Interviewer: The target is a bacterial protein-tyrosine-phosphatase: MKKILFVCHGNICRSAMAEFIMKDLVKKEGMEDQFYIESAATSTEEIGNDIYPPAKQKLREKGVPFTRHYARQVTKKDYKLFDVILLMDANNQRNIKHIIPNNPDHKIHLLLDGKNIADPWYTDDFETAYQDILKGCQTWLDRLVWEK

The starting antibody Fv, with heavy (HC) and light (LC) chains each numbered sequentially, is: VH: QVQLQQSDAELVKPGASVKISCKASGYNFSGYYLHWAKQKPEQGLEWIGYINLYYDKTKYNEKFKGKATLTADKSSSTAYMQLNSLTSEDSAVYFCKRNGKDHWGQGTTLTVSS VL: DIQMTQSPASLSVSVGETVTITCRASENIDDELAWYQQKQGKSPQLLVYAASNLLDGVPSRFSGSGSGTQYSLKINSLQSEDFGSYYCQHNDYYPHTFGGGTRLEIK

Predicted starting complex, target first:
């Protein structure tokens, strides 16, 4: 069982999209029972809220199934629970340290190595966010399945 | 093309109420938050609150609770802000705003004059 | 509520100069800070989000930086179209409060 946590600022756009995109990818590979996938926020701003409606629309457009989502903040317990924690951008990297100050097991990474995934809350560009998240999810799925 | 067209400038007396409109076009009106902000001359901007049209939720800055009421008419793609019990401190330019780079209304000037 | 202290309140500068505007939050805002430009008689426009992310179409002479409680907007090689007012705003939790603004004027 591999346990994956996606994290962004509010947990209604990027990390929520990543959760459902990865769930769809593992299901299509016949491996959904081998993965436990959640998402969370660095902030408390959107706690309890569902996927941002334009992000839902993008997921529908791409044929990605999703369910009712409840935004939540990341906790110290998440570091122990999850095998890998995947962040959307450098701001997430800095901000998660206020909650999880140390990364001794090297679990915390950017979803796209060396690149930020732009926040469509500000850019209004859900297509670019989708494509970047998909690329990162595919790369990490390949790594977690075929490496080690 | 996202457009937010606000109602015309208002000149009103103290104690009255006013309702400022914000008509949206070029996007799915019910799919986004719509925010309101106040700008006094030479004093900068204050966030008033938002309306979330998909879930019919509002959130207010505590400073504006009781002063401002946010509503919308989805059929006309128009949001409204009502300001009550007007005083000279309410004289300002008011903006509606959607999330995004440059999705602001043009502003509505309110002048409260005795 | 988080108080945003912006400085300077105004600046008189010439085209080609480099300008730095600062914004201090009353508590840590975790890089959740935006910068807006507002031309006289116009609505504000977003330049920078999350302290350092420049929106597409914003000239590269603009840059945002900072962390914790201290943030800056820098304008290198200032152009005539850059004069106007600048505001910071935090987006960490509601209410999203603004700084007092900086009026950037031609010398």
């Amino acid at each position: 069982m591999k346990k994956i946590l996606f994290v962004c600022h509010g947990n209604i756009c990027r990390s929520a999209m990543a959760e459902f995109i990865m769930k769809d990818l593992v299901k299509k590979e016949g491996m959904e029972d081998q993965f436990y996938i959640e998402s969370a926020a660095t902030s408390t701003e959107e706690i309890g809220n569902d996927i941002y409606p334009p992000a839902k629309q993008k997921l529908r457009e791409k044929g990605v199934p999703f369910t009712r989502h409840y935004a939540r903040q990341v906790t110290k317990k998440d570091y122990k629970l999850f095998d890998v924690i995947l962040l959307m951008d450098a701001n997430n990297q800095r901000n998660i340290k206020h909650i999880i100050p140390n990364n001794p097991d090297h679990k915390i990474h950017l979803l796209l190595d060396g690149k930020n995934i732009a926040d469509p809350w500000y850019t209004d560009d859900f297509e670019t966010a989708y494509q970047d998240i998909l690329k990162g999810c595919q790369t990490w799925l390949d790594r977690l399945v075929w490496e080690k | 093309q996202v457009q937010l067209q606000q109602s015309d400038a208002e000149l009103v007396k103290p104690g009255a109420s006013v309702k400022i409109s914000c008509k949206a076009s070029g996007y799915n009106f019910s799919g986004y938050y719509l925010h309101w902000a106040k700008q006094k001359p030479e004093q900068g901007l204050e966030w008033i609150g938002y309306i979330n049209l998909y879930y019919d939720k509002t959130k207010y800055n505590e400073k504006f609770k009781g002063k401002a009421t946010l509503t919308a008419d989805k059929s006309s793609s128009t949001a409204y802000m009502q300001l009550n019990s007007l005083t000279s401190e309410d004289s300002a330019v008011y903006f509606c705003k959607r999330n995004g780079k440059d999705h602001w209304g043009q502003g509505t000037t309110l002048t409260v004059s005795s | 509520d988080i108080q945003m202290t912006q400085s300077p309140a105004s600046l008189s500068v010439s085209v080609g100069e480099t300008v730095t505007i600062t914004c201090r939050a009353s508590e840590n805002i975790d890089d959740e800070l935006a910068w807006y430009q507002q031309k006289q008689g116009k609505s504000p426009q977003l330049l920078v989000y999350a302290a350092s992310n420049l929106l597409d179409g914003v000239p590269s002479r603009f840059s945002g930086s900072g962390s914790g409680t201290q943030y800056s907007l820098k304008i290198n090689s200032l152009q005539s179209e850059d004069f106007g007012s600048y505001y910071c705003q935090h987006n960490d939790y509601y209410p999203h409060t603004f700084g007092g603004g900086t009026r950037l004027e031609i010398k």

Designer: All structures and binding effects here are model predictions, so experiments might show something different.

Interviewer: The first step combines HC N99I, HC G100F and LC D92Q. Where does it stand against the starting design?

Designer: HC N99 rests on target W121, HC G100 grazes target W121 and Y122, and LC D92 grazes target S43 and E45. The variant is predicted to fall far behind, with no reliable placement on the target. I cannot single out a substitution, and the starting design remains the current lead.

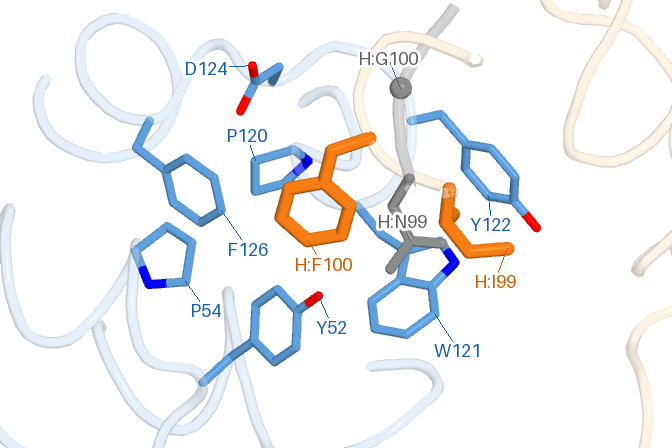
HC G100F and N99I near target W121 and Y122, with old side chains gray, new ones orange and target residues blue. Throughout, dashed lines are the polar contacts of just the one model drawn; the discussion ignores those that don't recur across predictions.

Interviewer: What happens to binding with HC Y32S, HC Y33R and LC Y49S?

Designer: HC Y32 lies against target P54, HC Y33 hydrogen-bonds to target E46 and touches target Y52 and W121, and LC Y49 covers target Y122 and T123. Predicted binding drops sharply, and no dependable complex emerges. Losing these aromatic rings together probably removes too much packing surface.

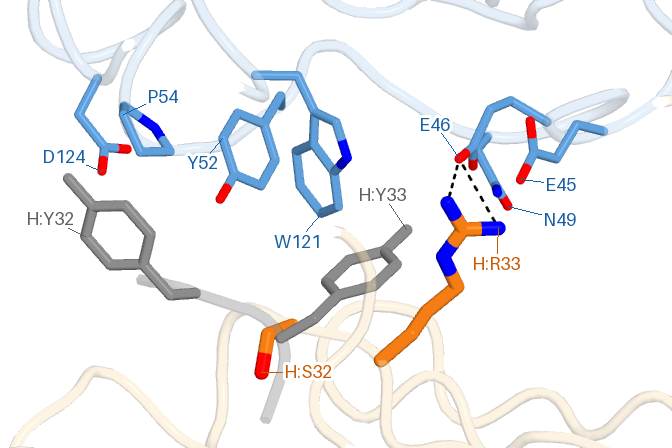
HC Y33R and Y32S with target E46, Y52, P54 and W121.

Interviewer: How do HC N99V, LC E32N and LC Y49I look for binding?

Designer: LC E32 hydrogen-bonds to target H9, while HC N99 and LC Y49 meet the target loop from W121 to T123. Very poor: modelled binding deteriorates greatly. The pose is uncertain, though shorter side chains may fail to reach those partners.

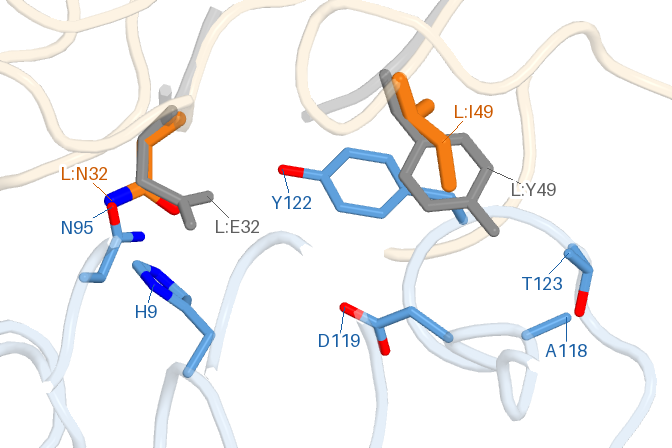
LC E32N and Y49I, overlaid on the earlier pose, near target H9, Y122 and T123.

Interviewer: Is HC G100Y alone a stronger binder?

Designer: That CDR-H3 glycine only brushes target W121 and Y122. No, the variant is predicted to be much weaker, without a convincing pose. I infer that a ring has no room here, or that the loop needs glycine's backbone flexibility.

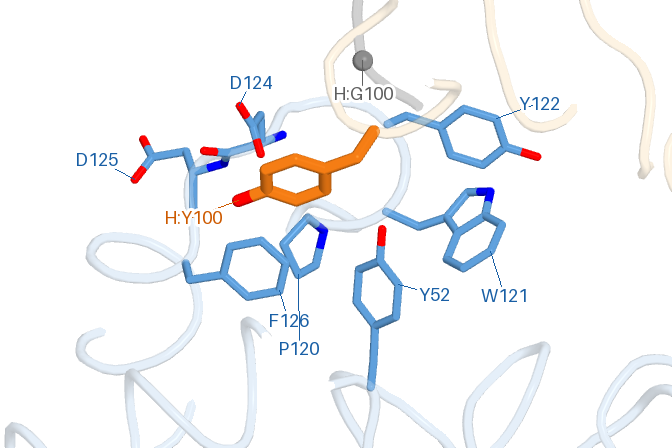
HC G100Y, overlaid on the earlier pose, beside target W121, Y122 and D124.

Interviewer: Predict the consequence of HC N99M, HC G100M and LC N28Q for target engagement.

Designer: The HC pair sits by target W121, and LC N28 skims target H98. Expect much weaker engagement, with no settled binding geometry. Even flexible methionine may be too large to replace the glycine, although the other substitutions could contribute.

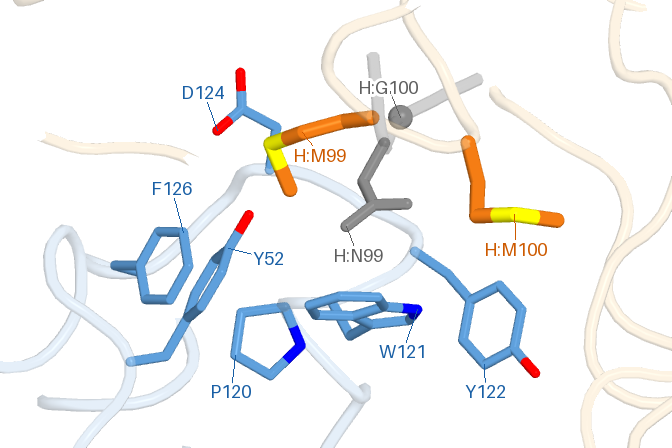
HC N99M and G100M near target Y52, W121 and Y122.

Interviewer: Where does a variant with LC E32T, Y49A and N91I stand relative to the current lead?

Designer: LC E32 and N91 hydrogen-bond to target H9 and Y122 respectively, and LC Y49 leans on target Y122 and T123. It comes out behind in the prediction. The placement is too uncertain to show which loss matters.

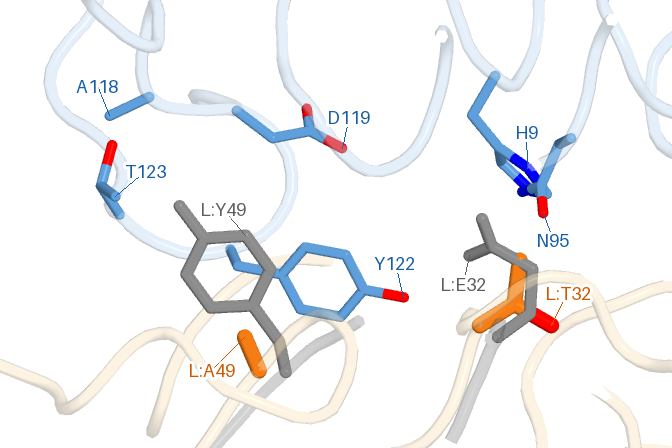
LC Y49A and E32T, overlaid on the earlier pose, with target H9, Y122 and T123.

Interviewer: What happens to binding with LC N91L?

Designer: This replaces the CDR-L3 asparagine that hydrogen-bonds to target Y122. Predicted binding rises greatly, making this the current lead. Leucine packs against target Y122, suggesting that the ring favors a nonpolar neighbor of this shape. Elsewhere, HC Y55 gains contact with target Y52 and LC N53 hydrogen-bonds to target N91, while LC Y94 and H96 let go of target E45.

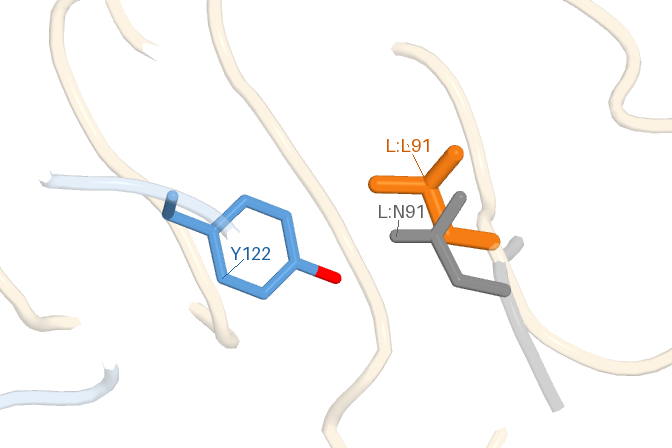
LC N91L beside target Y122.

Interviewer: How do LC E32Y, L55I and L91Q look?

Designer: Beforehand, these positions touch target H9, T123 and Y122 respectively. Poor: computed binding deteriorates. Yet LC Y32 still hydrogen-bonds to target H9, LC I55 reaches target Y122 and T123, and LC Q91 hydrogen-bonds to target Y122. HC Y33 and Y55 lose their packing with target Y52. Restoring an amide at LC 91 may undo leucine's benefit, but that substitution is not isolated here.

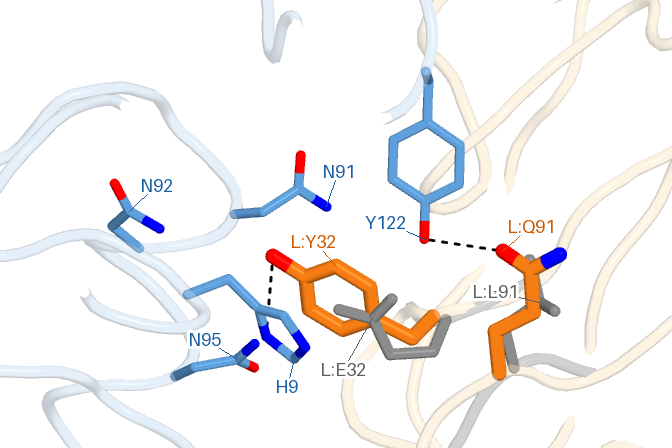
LC E32Y and L91Q with target H9 and Y122.

Interviewer: Do HC Y54H, HC Y55F and LC D31I make a stronger binder?

Designer: HC Y54 hydrogen-bonds to target D50 and K56, and HC Y55 to the target D50 backbone. LC D31 bonds to target N91 and forms a salt bridge with target R94. No, it is predicted to be far weaker, and no trustworthy pose remains. Removing both hydroxyls and the charge plausibly costs polar anchors on both chains.

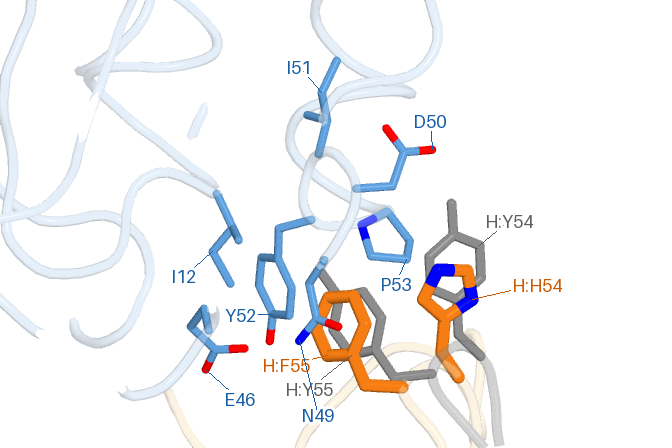
HC Y55F and Y54H near target N49, D50, Y52 and P53.

Interviewer: What do you predict for engagement with HC K57Y, HC G100L and LC Y49I?

Designer: HC K57 just reaches target N49, and HC G100 skirts target W121, Y122 and D124. LC Y49 lies across target D119, Y122 and T123, hydrogen-bonding to that aspartate's backbone. Engagement is expected to be much weaker. No clear pose explains it, but replacing the glycine or LC Y49 echoes earlier losses.

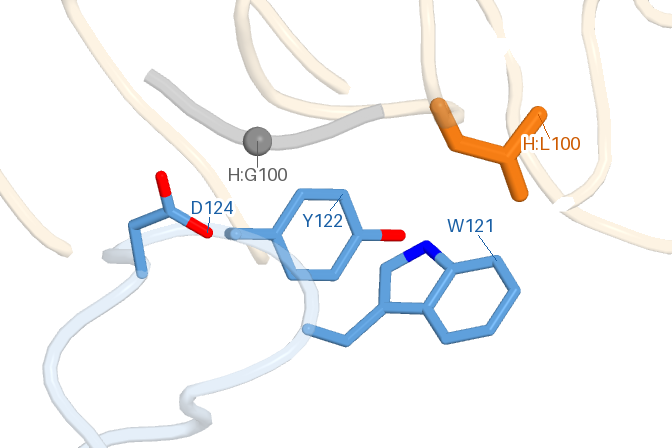
HC G100L, overlaid on the earlier pose, near target W121, Y122 and D124.

Interviewer: Where does LC E32M stand against the current lead?

Designer: The glutamate both touches and hydrogen-bonds to target H9. The variant is predicted to be about level, so it is not carried forward. Methionine keeps the packing, and HC G100 gains a backbone hydrogen bond with target W121. The bond to target H9 therefore seems dispensable.

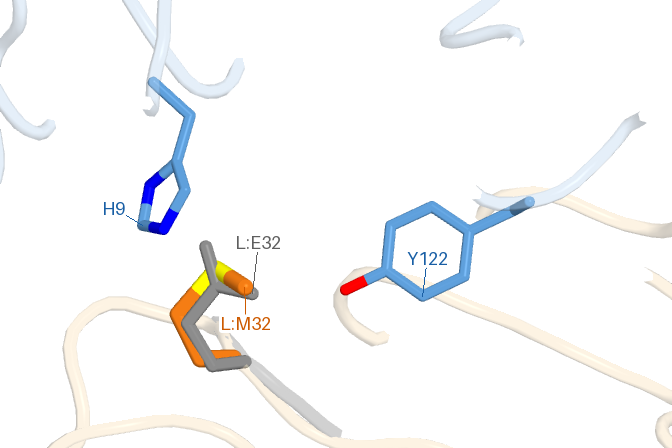
LC E32M with target H9 and Y122.

Interviewer: What happens to binding with HC K101R, LC D31N and LC Y49F?

Designer: HC K101 bonds backbone to backbone with target Y122, LC D31 pairs with target R94, and LC Y49 bonds to the target D119 backbone. Modelled binding falls steeply. HC R101 keeps its backbone bond, but LC N31 merely rests against target R94, and LC F49 loses target D119. Hydrogen bonds also shift elsewhere. The missing charge and hydroxyl are plausible causes, conservative as these substitutions look.

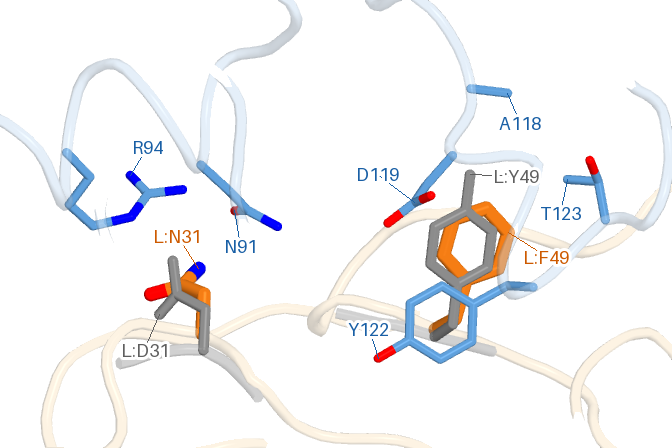
LC Y49F and D31N with target N91, R94, D119 and Y122.

Interviewer: How do HC G31W, HC Y55R and LC E32M look?

Designer: HC G31 hardly reaches target Y52, P53 and P54, HC Y55 contacts target N49, D50 and Y52, and LC E32 bonds to target H9. Promising: predicted binding improves, and all three enter the current lead. HC W31 spreads over target P53, P54 and Q57. HC R55 forms a salt bridge with target E46 and a hydrogen bond to target N49, while HC Y33 gives up its bond to that glutamate. LC M32 stays against target H9. Since it was neutral alone, the gain probably comes from one or both HC substitutions.

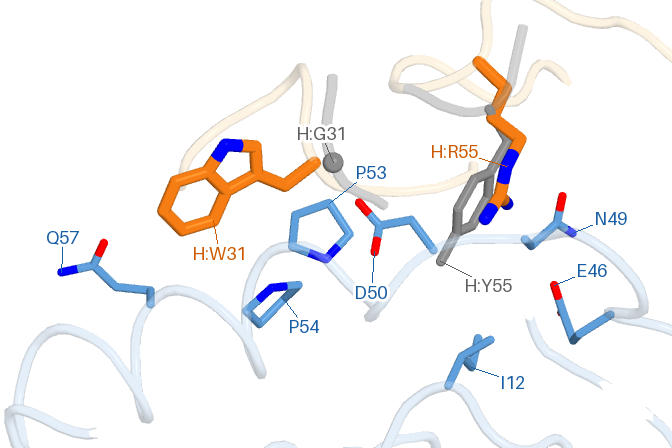
HC Y55R and G31W with target E46, N49, P53, P54 and Q57.

Interviewer: Is a variant with HC Y54I, R55Q and G100V stronger?

Designer: HC Y54 sits on target Y52 and P53, HC R55 pairs with target E46, and HC G100 now shares a backbone hydrogen bond with target W121. No, it is computed to be much weaker. Isoleucine preserves the packing, but glutamine loses the salt bridge and valine the backbone bond. HC K101 also loses its bond to target Y122, so a disturbed CDR-H3 may compound the lost charge.

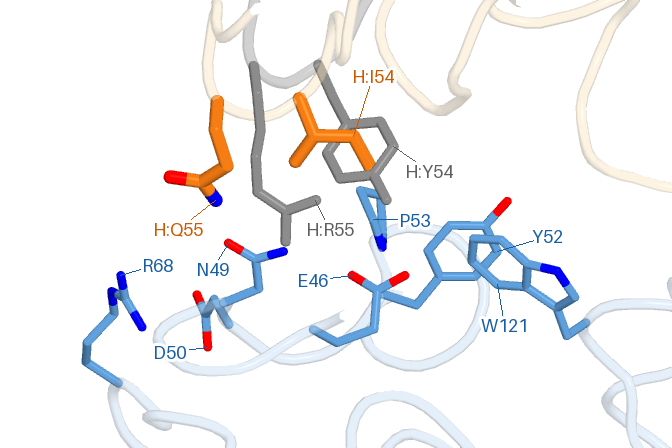
HC Y54I and R55Q near target E46, N49, Y52 and P53.

Interviewer: Predict how LC D30F, D92S and Y93R affect engagement.

Designer: LC D30 hydrogen-bonds to target H98 and, through its backbone, to target N95. The other two have no lasting target contact. Expect stronger engagement, and this becomes the current lead. LC F30 retains the backbone bond and lies against target H98, LC S92 grazes target E45, and LC R93 finds no steady partner. Aromatic packing on histidine could explain the gain, as could the reduced negative charge.

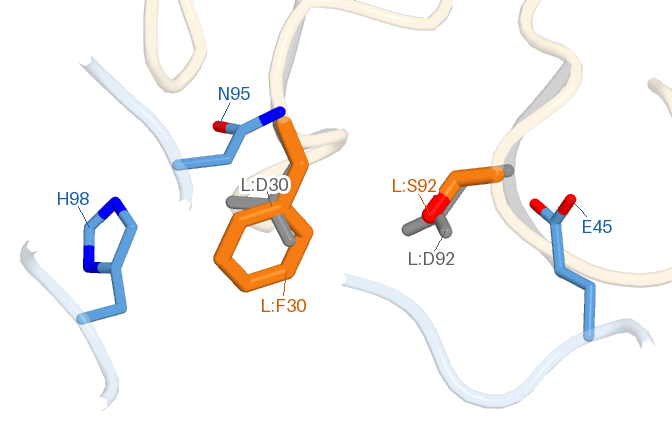
LC D30F and D92S with target E45, N95 and H98.

Interviewer: Where does HC W31D stand relative to the current lead?

Designer: The tryptophan covers target P53, P54 and Q57. The variant is predicted to trail far behind. Aspartate reaches only target P53, and HC K101 loses a backbone hydrogen bond to target D124. Those prolines apparently suit a broad ring much better than a small charged group.

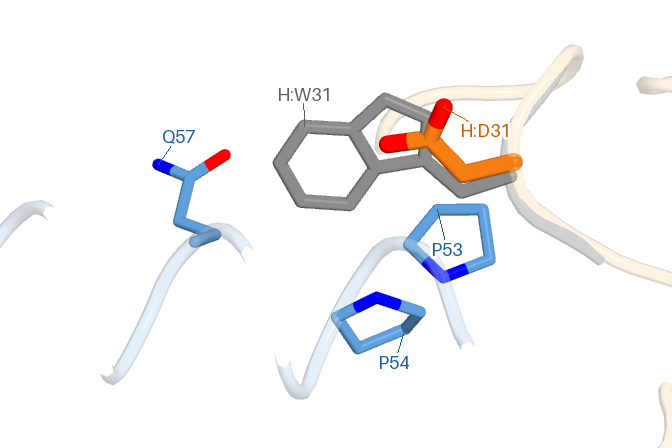
HC W31D beside target P53, P54 and Q57.

Interviewer: What happens to binding with HC Y54F?

Designer: The tyrosine rests on target Y52 and P53. Predicted binding stays about the same, and the current lead stands. Phenylalanine keeps both contacts, so the hydroxyl seems unnecessary in this design, although HC G100 loses its bond to target W121 and HC K101 its hold on target D124.

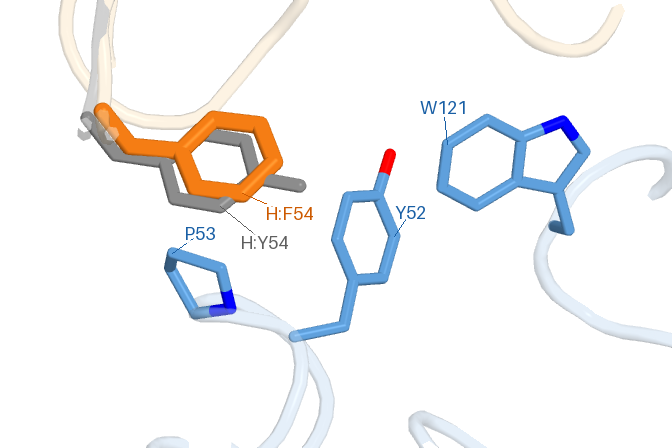
HC Y54F with target Y52, P53 and W121.

Interviewer: Which design is best overall?

Designer: It carries HC G31W and Y55R with LC D30F, E32M, N91L, D92S and Y93R. It is predicted to bind far better than the start, with a confidently modelled interface: VH: QVQLQQSDAELVKPGASVKISCKASGYNFSWYYLHWAKQKPEQGLEWIGYINLYRDKTKYNEKFKGKATLTADKSSSTAYMQLNSLTSEDSAVYFCKRNGKDHWGQGTTLTVSS VL: DIQMTQSPASLSVSVGETVTITCRASENIFDMLAWYQQKQGKSPQLLVYAASNLLDGVPSRFSGSGSGTQYSLKINSLQSEDFGSYYCQHLSRYPHTFGGGTRLEIK

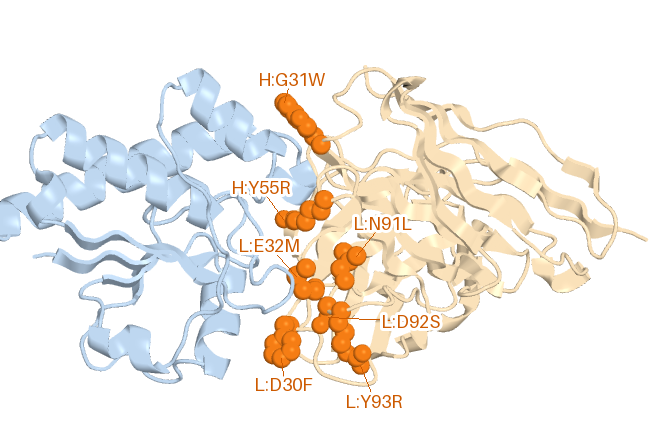
The whole final complex, with the target pale blue, the binder pale orange and side chains that differ from the start as orange spheres.

Interviewer: What does this target want from a binder?

Designer: The predictions favor leucine at LC 91 against target Y122, tryptophan at HC 31 over target P53 and P54, and glycine at HC 100 beside target W121. Single substitutions support each of these.

With less certainty, because the evidence comes from combinations, they favor arginine at HC 55 for target E46, aspartate at LC 31 for target R94, phenylalanine at LC 30 for target H98, and tyrosine at LC 49 along target D119, Y122 and T123. LC 32 accepts glutamate or methionine, and HC 54 tyrosine or phenylalanine.

They argue against enlarging HC G100, putting aspartate at HC 31, returning an amide to LC 91, or stripping away the salt bridges and aromatic rings that line the interface.